The target was a universal stress protein from Kribbella.

Target sequence: MTSTRPGTNHYERGDAMRAYGYIRKHFLMAEIELANARKLIVDAAQAHGAELVAIHVEEIETSPEAFHDLLAVVMQEVQRMIITPHLQHLEVAGDPSSVRQRLESNGITIVVAD

Starting binder sequence: NLRFLYFLLYLIRYKKISYEEYLKVREYAKKYGEKYAKEFSDAEIAQFELMLDLYGDAVKKNQ

Predicted complex (target, then binder):
């Protein structure tokens, strides 16, 4: 008797993209707003079939050290994905659309989960 | 070390330097990275170069 395992439609899910969330927390952001932002990121990762590894949260009144740390880990990935709740969160070095374009030209998939 | 490189990124982001000044800082950062290359992983170098490019884009746009 040979042992066989039935195949599944999701057999290749082991190649799922690893994703990282990014939120810029401003001083007026309520705890519920932060929780909603985290939920948007979680839901977007699930919708893309991505494993959400971590969510990096930046304090608005500091340098973008959390963004720098985020890039350090993302650049180690084979398939690179950043998820943010709104494009405005990418205003880390200037115009957020220009930042998105540069990140995408460097092989980073940007998901805006608004 | 990585702290010094972050200081250079801070200068570019917050001191309203000209694009010509940015190019000098970028060249200095490149020489620093080459001098201490064994202290950085390939991913750290790629991350830093991406940040230099991001900040350079902002400086050029505001020129």
């Amino acid at each position: 008797m040979t042992s066989t395992r039935p195949g599944t439609n999701h057999y290749e899910r082991g190649d799922a993209m690893r994703a990282y969330g990014y939120i810029r927390k401003h001083f007026l952001m309520a705890e519920i707003e932060l929780a909603n932002a985290r939920k948007l990121i979680v839901d977007a990762a699930q919708a893309h079939g991505a494993e959400l590894v971590a969510i990096h949260v930046e304090e608005i009144e500091t340098s973008p050290e959390a963004f720098h740390d985020l890039l350090a880990v993302v650049m180690q990935e084979v398939q690179r994905m950043i998820i943010t709740p709104h494009l405005q969160h990418l205003e880390v070095a200037g115009d957020p659309s220009s930042v998105r374009q540069r990140l995408e030209s460097n092989g980073i998939t940007i998901v805006v989960a608004d | 070390n990585l702290r010094f490189l972050y200081f250079l990124l801070y200068l570019i982001r917050y001191k309203k330097i000209s694009y010509e000044e940015y190019l000098k800082v970028r060249e200095y950062a490149k020489k620093y990275g080459e001098k201490y290359a064994k202290e950085f992983s390939d991913a750290e170098i790629a991350q830093f170069e991406l940040m230099l490019d991001l900040y350079g884009d902002a400086v050029k746009k505001n020129q």

Every structure and binding outcome described here was predicted by computation, and none was measured.

The first variant, L9→Y/Y14→R, altered binder helix 1, where L9 had no steady target contact and Y14 only grazed the target's T62, S63 and P64. Predicted binding was essentially unchanged, and the starting design remained the incumbent. Y9 settled against target S63 and P64, while R14 found no partner. Binder R13 lost its contact with target P64 and its hydrogen bond to the V92 backbone, so gains and losses may have cancelled.

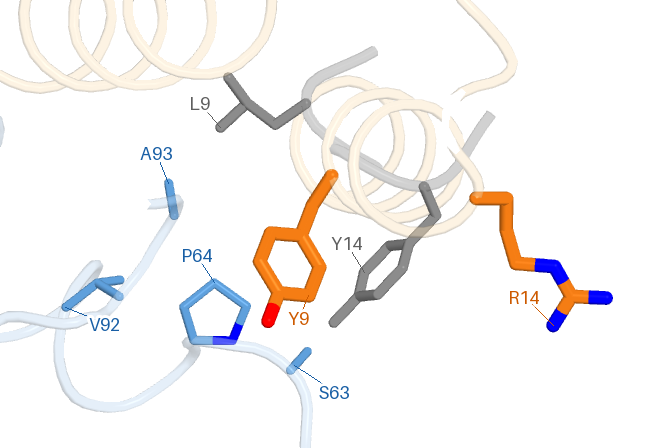
L9→Y/Y14→R beside target S63, P64, V92 and A93, with old side chains in gray, new ones in orange and target residues in blue. Here and below, any dashes link polar atoms that lie close in one sampled model; a bond that most other predictions lack is treated as absent in the text.

Q47→L/L50→Q changed helix 3. Q47 had hydrogen-bonded to the backbone of target H68 and touched L71, A72 and M75, while L50 lay against target L71, R102, L103 and N106. The pair was predicted to be strongly deleterious and was dropped. No reliable bound arrangement emerged. Putting a polar amide against two target leucines was a plausible cost, as was removing a hydrogen-bonding side chain at position 47.

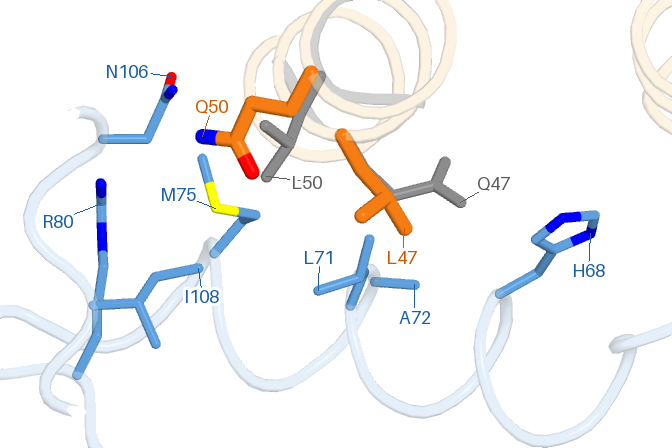
Q47→L/L50→Q with target H68, L71, A72, M75 and N106.

In L9→H/D53→V, the binder gave up a leucine with no steady partner and a helix 3 aspartate that rested on target R102. By the model, this variant was far less likely to bind, and it could not be placed on the target with confidence. Valine removed a negative charge beside the arginine and suits helices poorly, either of which could have mattered, though the histidine may have contributed.

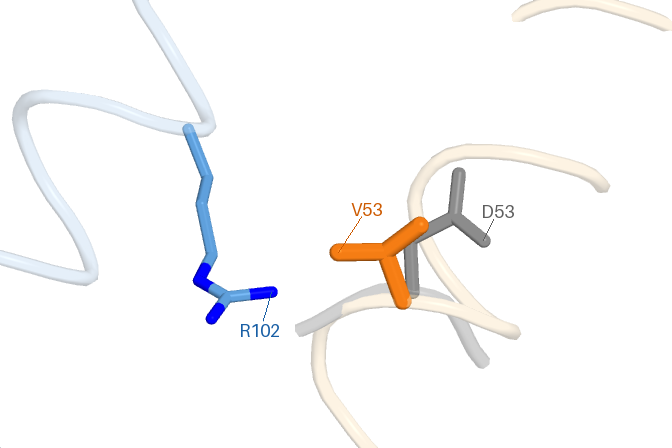
D53→V next to target R102.

L9→M/L54→Y paired another substitution at position 9 with one at L54, which had nestled against target V99 and R102. Predicted binding was sharply reduced, and the position of the binder became uncertain. Because position 9 had already accepted tyrosine, the likelier problem was an aromatic ring too large for the space at 54.

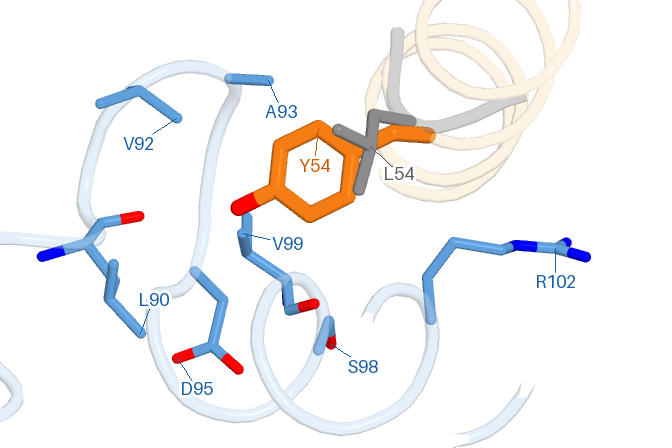
L54→Y among target V92, A93, V99 and R102.

Next came M51→K/Y55→Q on helix 3. M51 had contacted target F67, H68 and L71, and Y55 had hydrogen-bonded to target H68 while leaning on A93. The modelled interaction became much weaker, with no trustworthy complex to inspect. Lysine would have brought a charge into a largely hydrophobic patch, and glutamine lacked the broad packing surface of tyrosine, but their effects could not be separated.

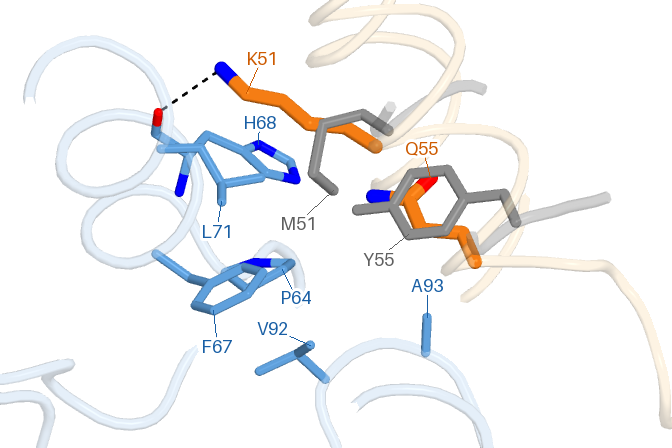
M51→K/Y55→Q with target F67, H68, L71 and A93.

Y14→Q/K61→A replaced the tyrosine that skimmed target T62, S63 and P64, along with a helix 3 lysine that formed a salt bridge with target D95. The pair was predicted to be beneficial, and this variant became the incumbent. Neither new residue held a steady target contact, although binder Y55 now packed against target H68. That salt bridge was apparently dispensable, but the contacts did not clearly explain the gain.

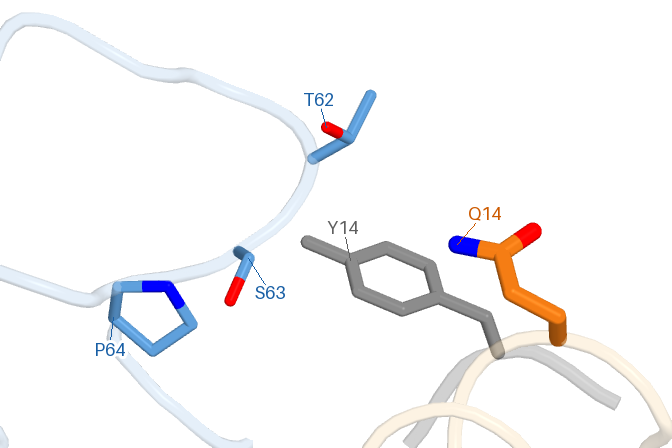
Y14→Q near target T62, S63 and P64.

Y6→F/Q47→A followed. In the incumbent, Y6 of helix 1 had no steady contact, and Q47 still bonded to the target's H68 backbone and touched L71, A72 and M75. Predicted binding improved, and both substitutions were carried forward. F6 lay against target H68, and A47 against L71 and A72. Binder A43 also reached target M75, and binder M51 regained target F67 and L71. A small side chain at 47 may have let helix 3 seat more closely, though the phenylalanine could share the credit.

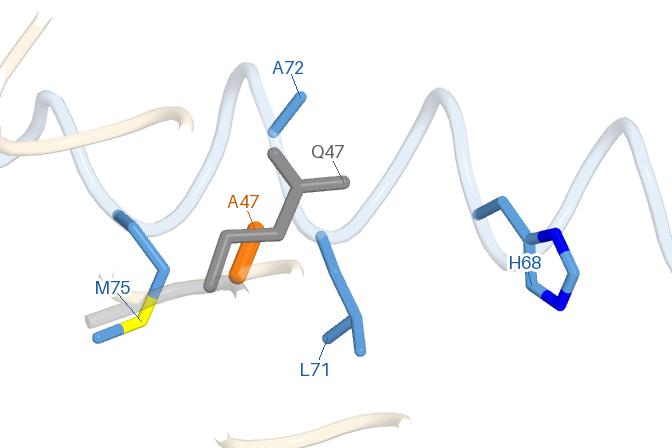
Q47→A facing target H68, L71, A72 and M75.

L9→Q/A47→Y changed a leucine that by then touched target H68 and the alanine sitting on target L71 and A72. The substitutions were predicted to diminish binding greatly and were not kept. Q9 had no steady contact. Y47 added target M75 to the alanine's partners, but binder M51 lost target F67 and L71, and binder A43 lost M75. The ring probably propped helix 3 out of position, a cost that a new salt bridge from binder D53 to target R102 did not appear to offset.

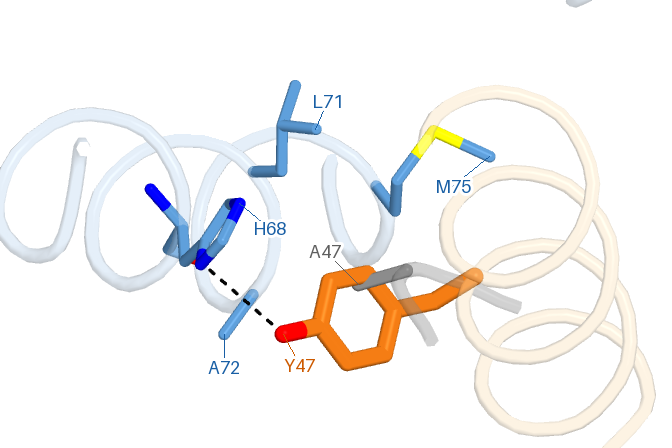
A47→Y facing target H68, L71, A72 and M75.

Y10→R/Y32→E involved two peripheral tyrosines: Y10 on helix 1 just brushed target T62, and Y32 on helix 2 had no steady contact. The modelled interaction got stronger, making this the new incumbent. Neither replacement engaged the target steadily. Instead, binder L2 picked up target E65 and H68, binder F6 reached target S63, and binder Y55 lost its hydrogen bond to H68. Any benefit seemed indirect, perhaps through a shift in how helix 1 sat.

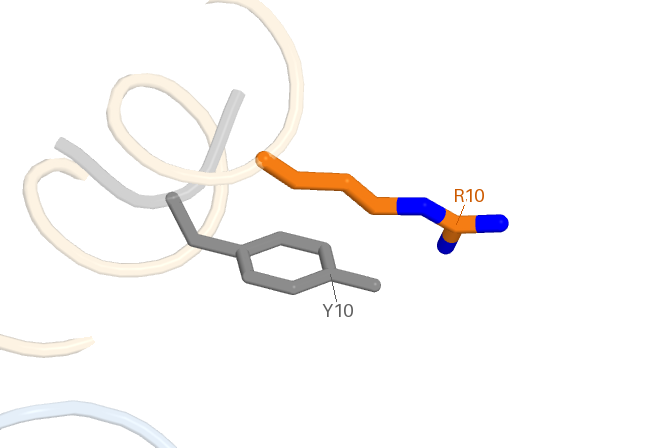
Y10→R, with no target residue near enough to be drawn.

A47→L/A58→F enlarged two helix 3 alanines, the first resting on target L71 and A72 and the second at the fringe of target A93 and G94. Predicted binding fell steeply, so the incumbent stood. L47 extended to target M75 and F58 met target G94. Helix 1 rearranged its contacts, with R10 gaining a salt bridge to target E65 while L2 and L5 came away from target H68. As with tyrosine, hydrophobic bulk at 47 may have disturbed the fit, although F58 could also have done so.

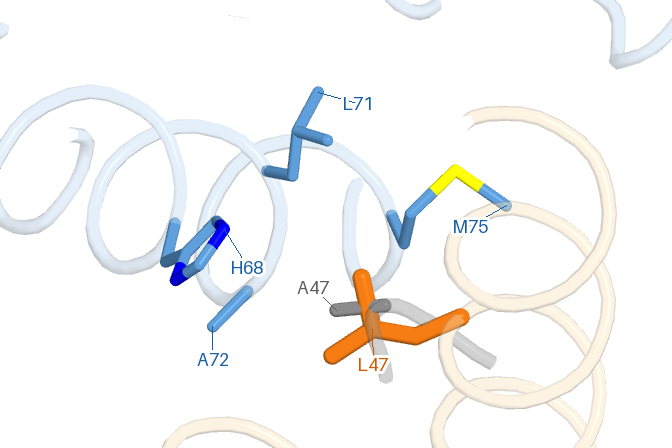
A47→L alongside target H68, L71, A72 and M75.

In A46→F/Y55→R, also on helix 3, the alanine had made only glancing contact with target M75, and the tyrosine had rested on target A93. This variant was much less likely to bind, by the model. F46 did pack against M75, but R55 scarcely reached A93, and binder L2, L5 and F6 each lost a contact. A flexible, charged side chain was probably a poor stand-in for the ring at 55.

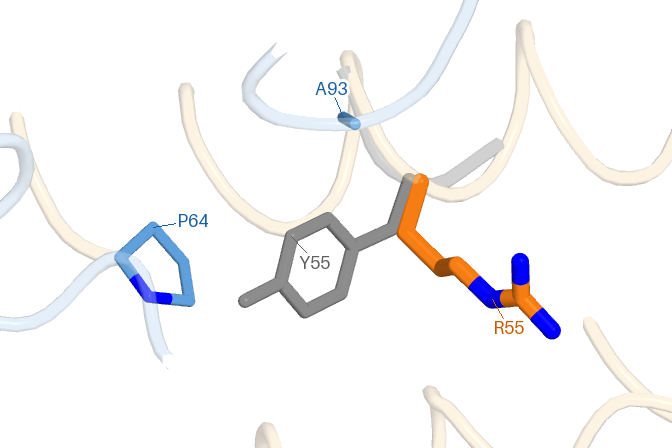
Y55→R near target P64 and A93.

L2→Q/A58→S put polar groups in place of L2, which lay against target E65 and H68, and A58, which grazed target A93 and G94. Predicted binding was reduced, and the variant was set aside. Q2 hydrogen-bonded to target H68 and D69, and S58 to the A93 backbone. However, binder L9 lost target A93, and binder R13 lost its bond to the target's V92 backbone. The new hydrogen bonds may not have repaid those losses and the cost of stripping water from polar groups.

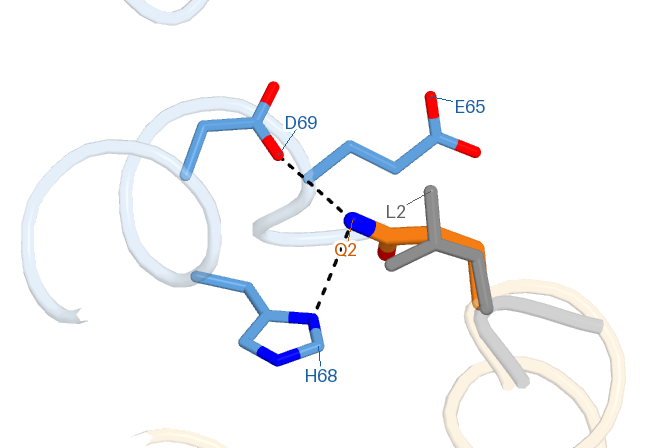
L2→Q with target E65, H68 and D69.

A43→G/L54→E altered two well-separated points on helix 3, where A43 had touched target M75 and Q76 and L54 had touched target V99 and R102. The combination was predicted to be highly deleterious, and it yielded no dependable binding geometry. Despite the nearby arginine, glutamate probably suited the nonpolar surface of V99 poorly. Glycine may also have loosened the helix while removing a small packing contact.

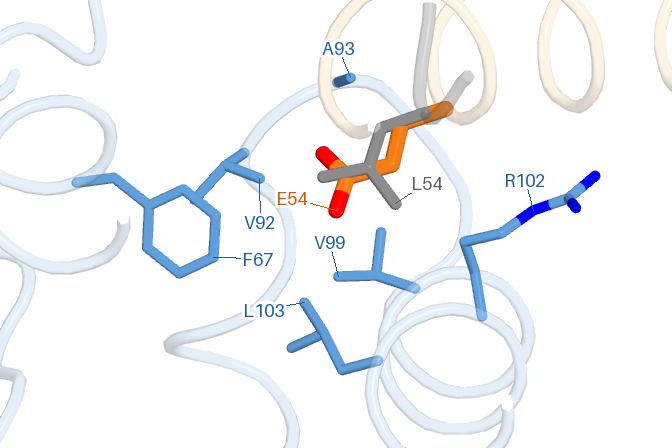
L54→E among target F67, V99, R102 and L103.

L50→Q/D57→E exchanged the leucine lying on target L71, R102, L103 and N106 and lengthened the aspartate that formed a salt bridge with R102. The modelled interaction weakened drastically, leaving no convincing placement of the binder. Since D57→E preserved the charge, and both variants containing L50→Q fared alike, the loss of hydrophobic packing at 50 was the more probable cause.

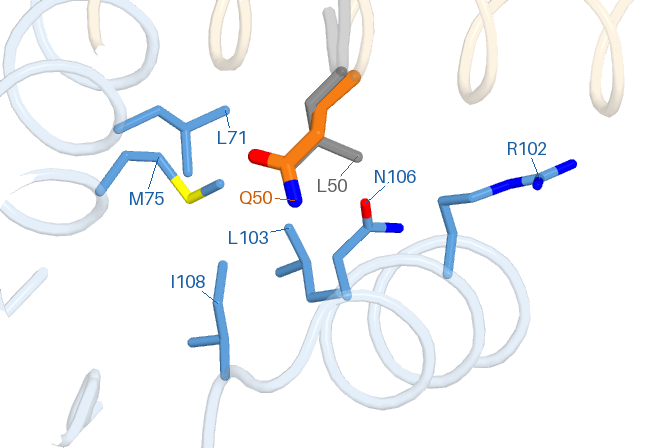
L50→Q surrounded by target L71, M75, R102, L103, N106 and I108.

D53→G/D57→S replaced both aspartates beside target R102, the first packed against it and the second paired with its charge. Predicted binding was greatly reduced, and the incumbent was retained. R102 still formed hydrogen bonds, to the binder's G53 backbone and to S57, while binder L2 lost target E65. Neutral hydrogen bonds apparently could not replace the charge attraction, and both new residues may have made the helix less stable.

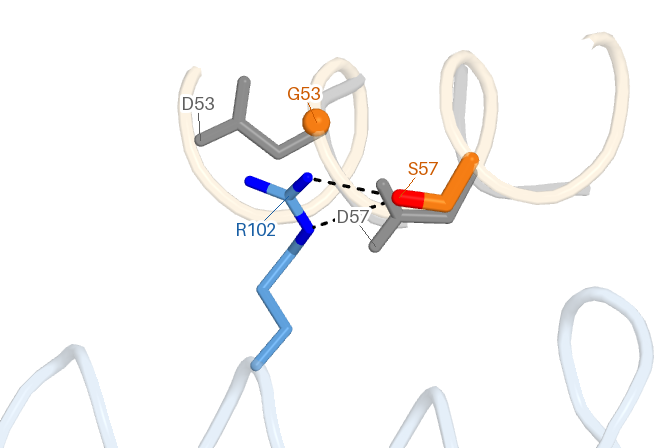
D53→G/D57→S beside target R102.

D53→E/L54→I lengthened the acid resting on target R102 and reshaped the leucine that touched target V99 and R102. These substitutions were predicted to boost binding, and the variant took over as incumbent. E53 kept the packing and added a salt bridge to R102, while I54 retained the leucine's partners and also reached target F67. Binder R13 gained packing against target T62. Both substitutions preserved the local chemistry and plausibly refined the fit, though neither was tested alone.

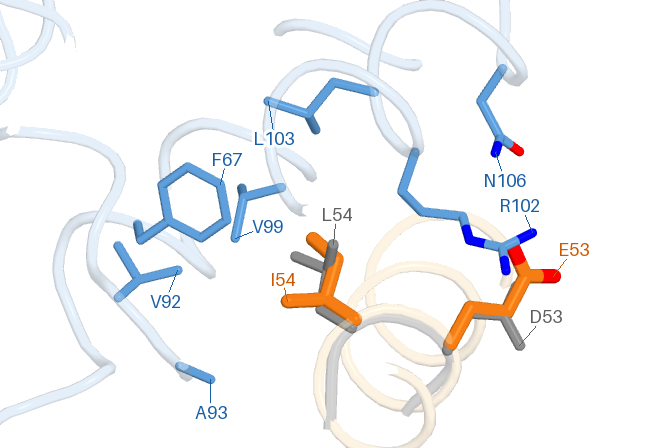
D53→E/L54→I with target F67, V99, R102 and L103.

R13→A/K30→E removed two positive charges. R13 on helix 1 had touched target T62 and hydrogen-bonded to the backbones of T62 and V92, while sitting near the like charge of target R24. K30 on helix 2 had no steady contact. By the model, binding became far less likely, and the variant was discarded. Neither new residue held a target contact, and binder L2, L5 and F6 lost target E65, H68 and P64, respectively. The arginine's backbone bonds probably anchored helix 1 and outweighed any repulsion.

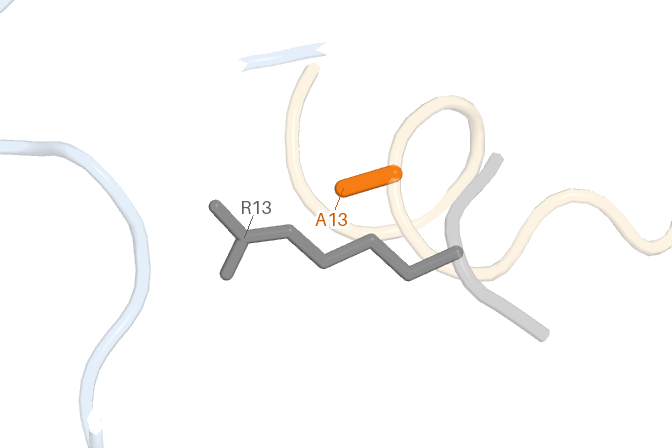
R13→A, with no target residue close enough to appear.

R13→A/M51→L combined the same replacement of the backbone-bonding arginine with a substitution at M51, which lay against target F67, H68 and L71. The modelled interaction again became much weaker. L51 kept the methionine's partners, whereas A13 had none and the same helix 1 contacts disappeared. The repeated pattern pointed to R13→A as the main cause, without establishing that leucine at 51 was harmless.

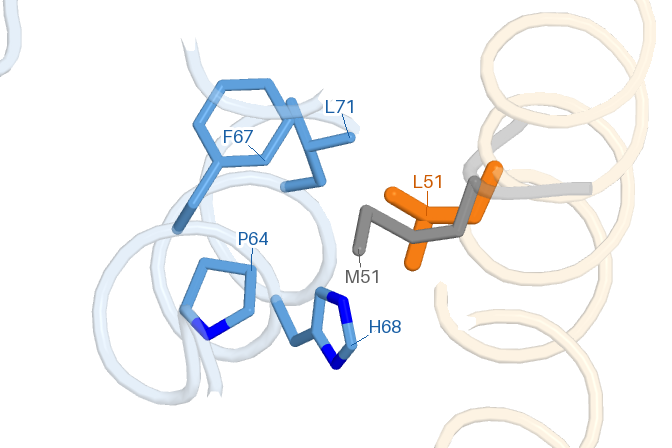
M51→L against target P64, F67, H68 and L71.

The best design overall was the incumbent established by D53→E/L54→I, which carried Y6→F/Y10→R/Y14→Q/Y32→E/Q47→A/D53→E/L54→I/K61→A relative to the start. Its predicted binding was greatly improved over the starting design, and its interface was modelled with confidence.

Final binder sequence: NLRFLFFLLRLIRQKKISYEEYLKVREYAKKEGEKYAKEFSDAEIAAFELMLEIYGDAVKANQ

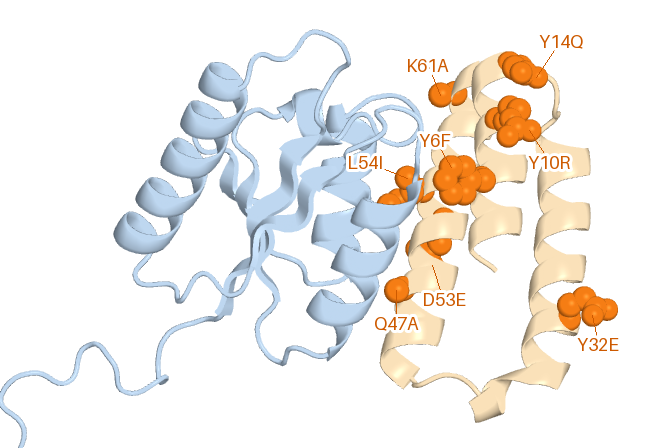
The whole final complex, with the target in pale blue, the binder in pale orange and side chains that differ from the start as orange spheres.

For this target, the predictions favored a closely fitting nonpolar face on binder helix 3. Alanines at 43, 46 and 47 lay along target L71, A72, M75 and Q76. The larger L50, M51 and I54 covered target F67, L71, V99 and L103, and the ring of Y55 rested on target A93. Acidic side chains at binder positions 53 and 57 suited target R102. On helix 1, the predictions favored an arginine at 13 to bond with the target backbone at T62 and V92, supported by hydrophobic residues at 2, 5, 6 and 9 around target P64 and H68.

The predictions disfavored leucine or tyrosine at binder position 47, polar or charged replacements at 50, 51, 54 and 55, tyrosine at 54, and removal of R13 or the acids facing target R102. Because substitutions always came in pairs, these preferences were inferences, firmest where a pattern recurred. Added bulk or extra hydrogen bonds tended not to help predicted binding when they came at the expense of existing contacts.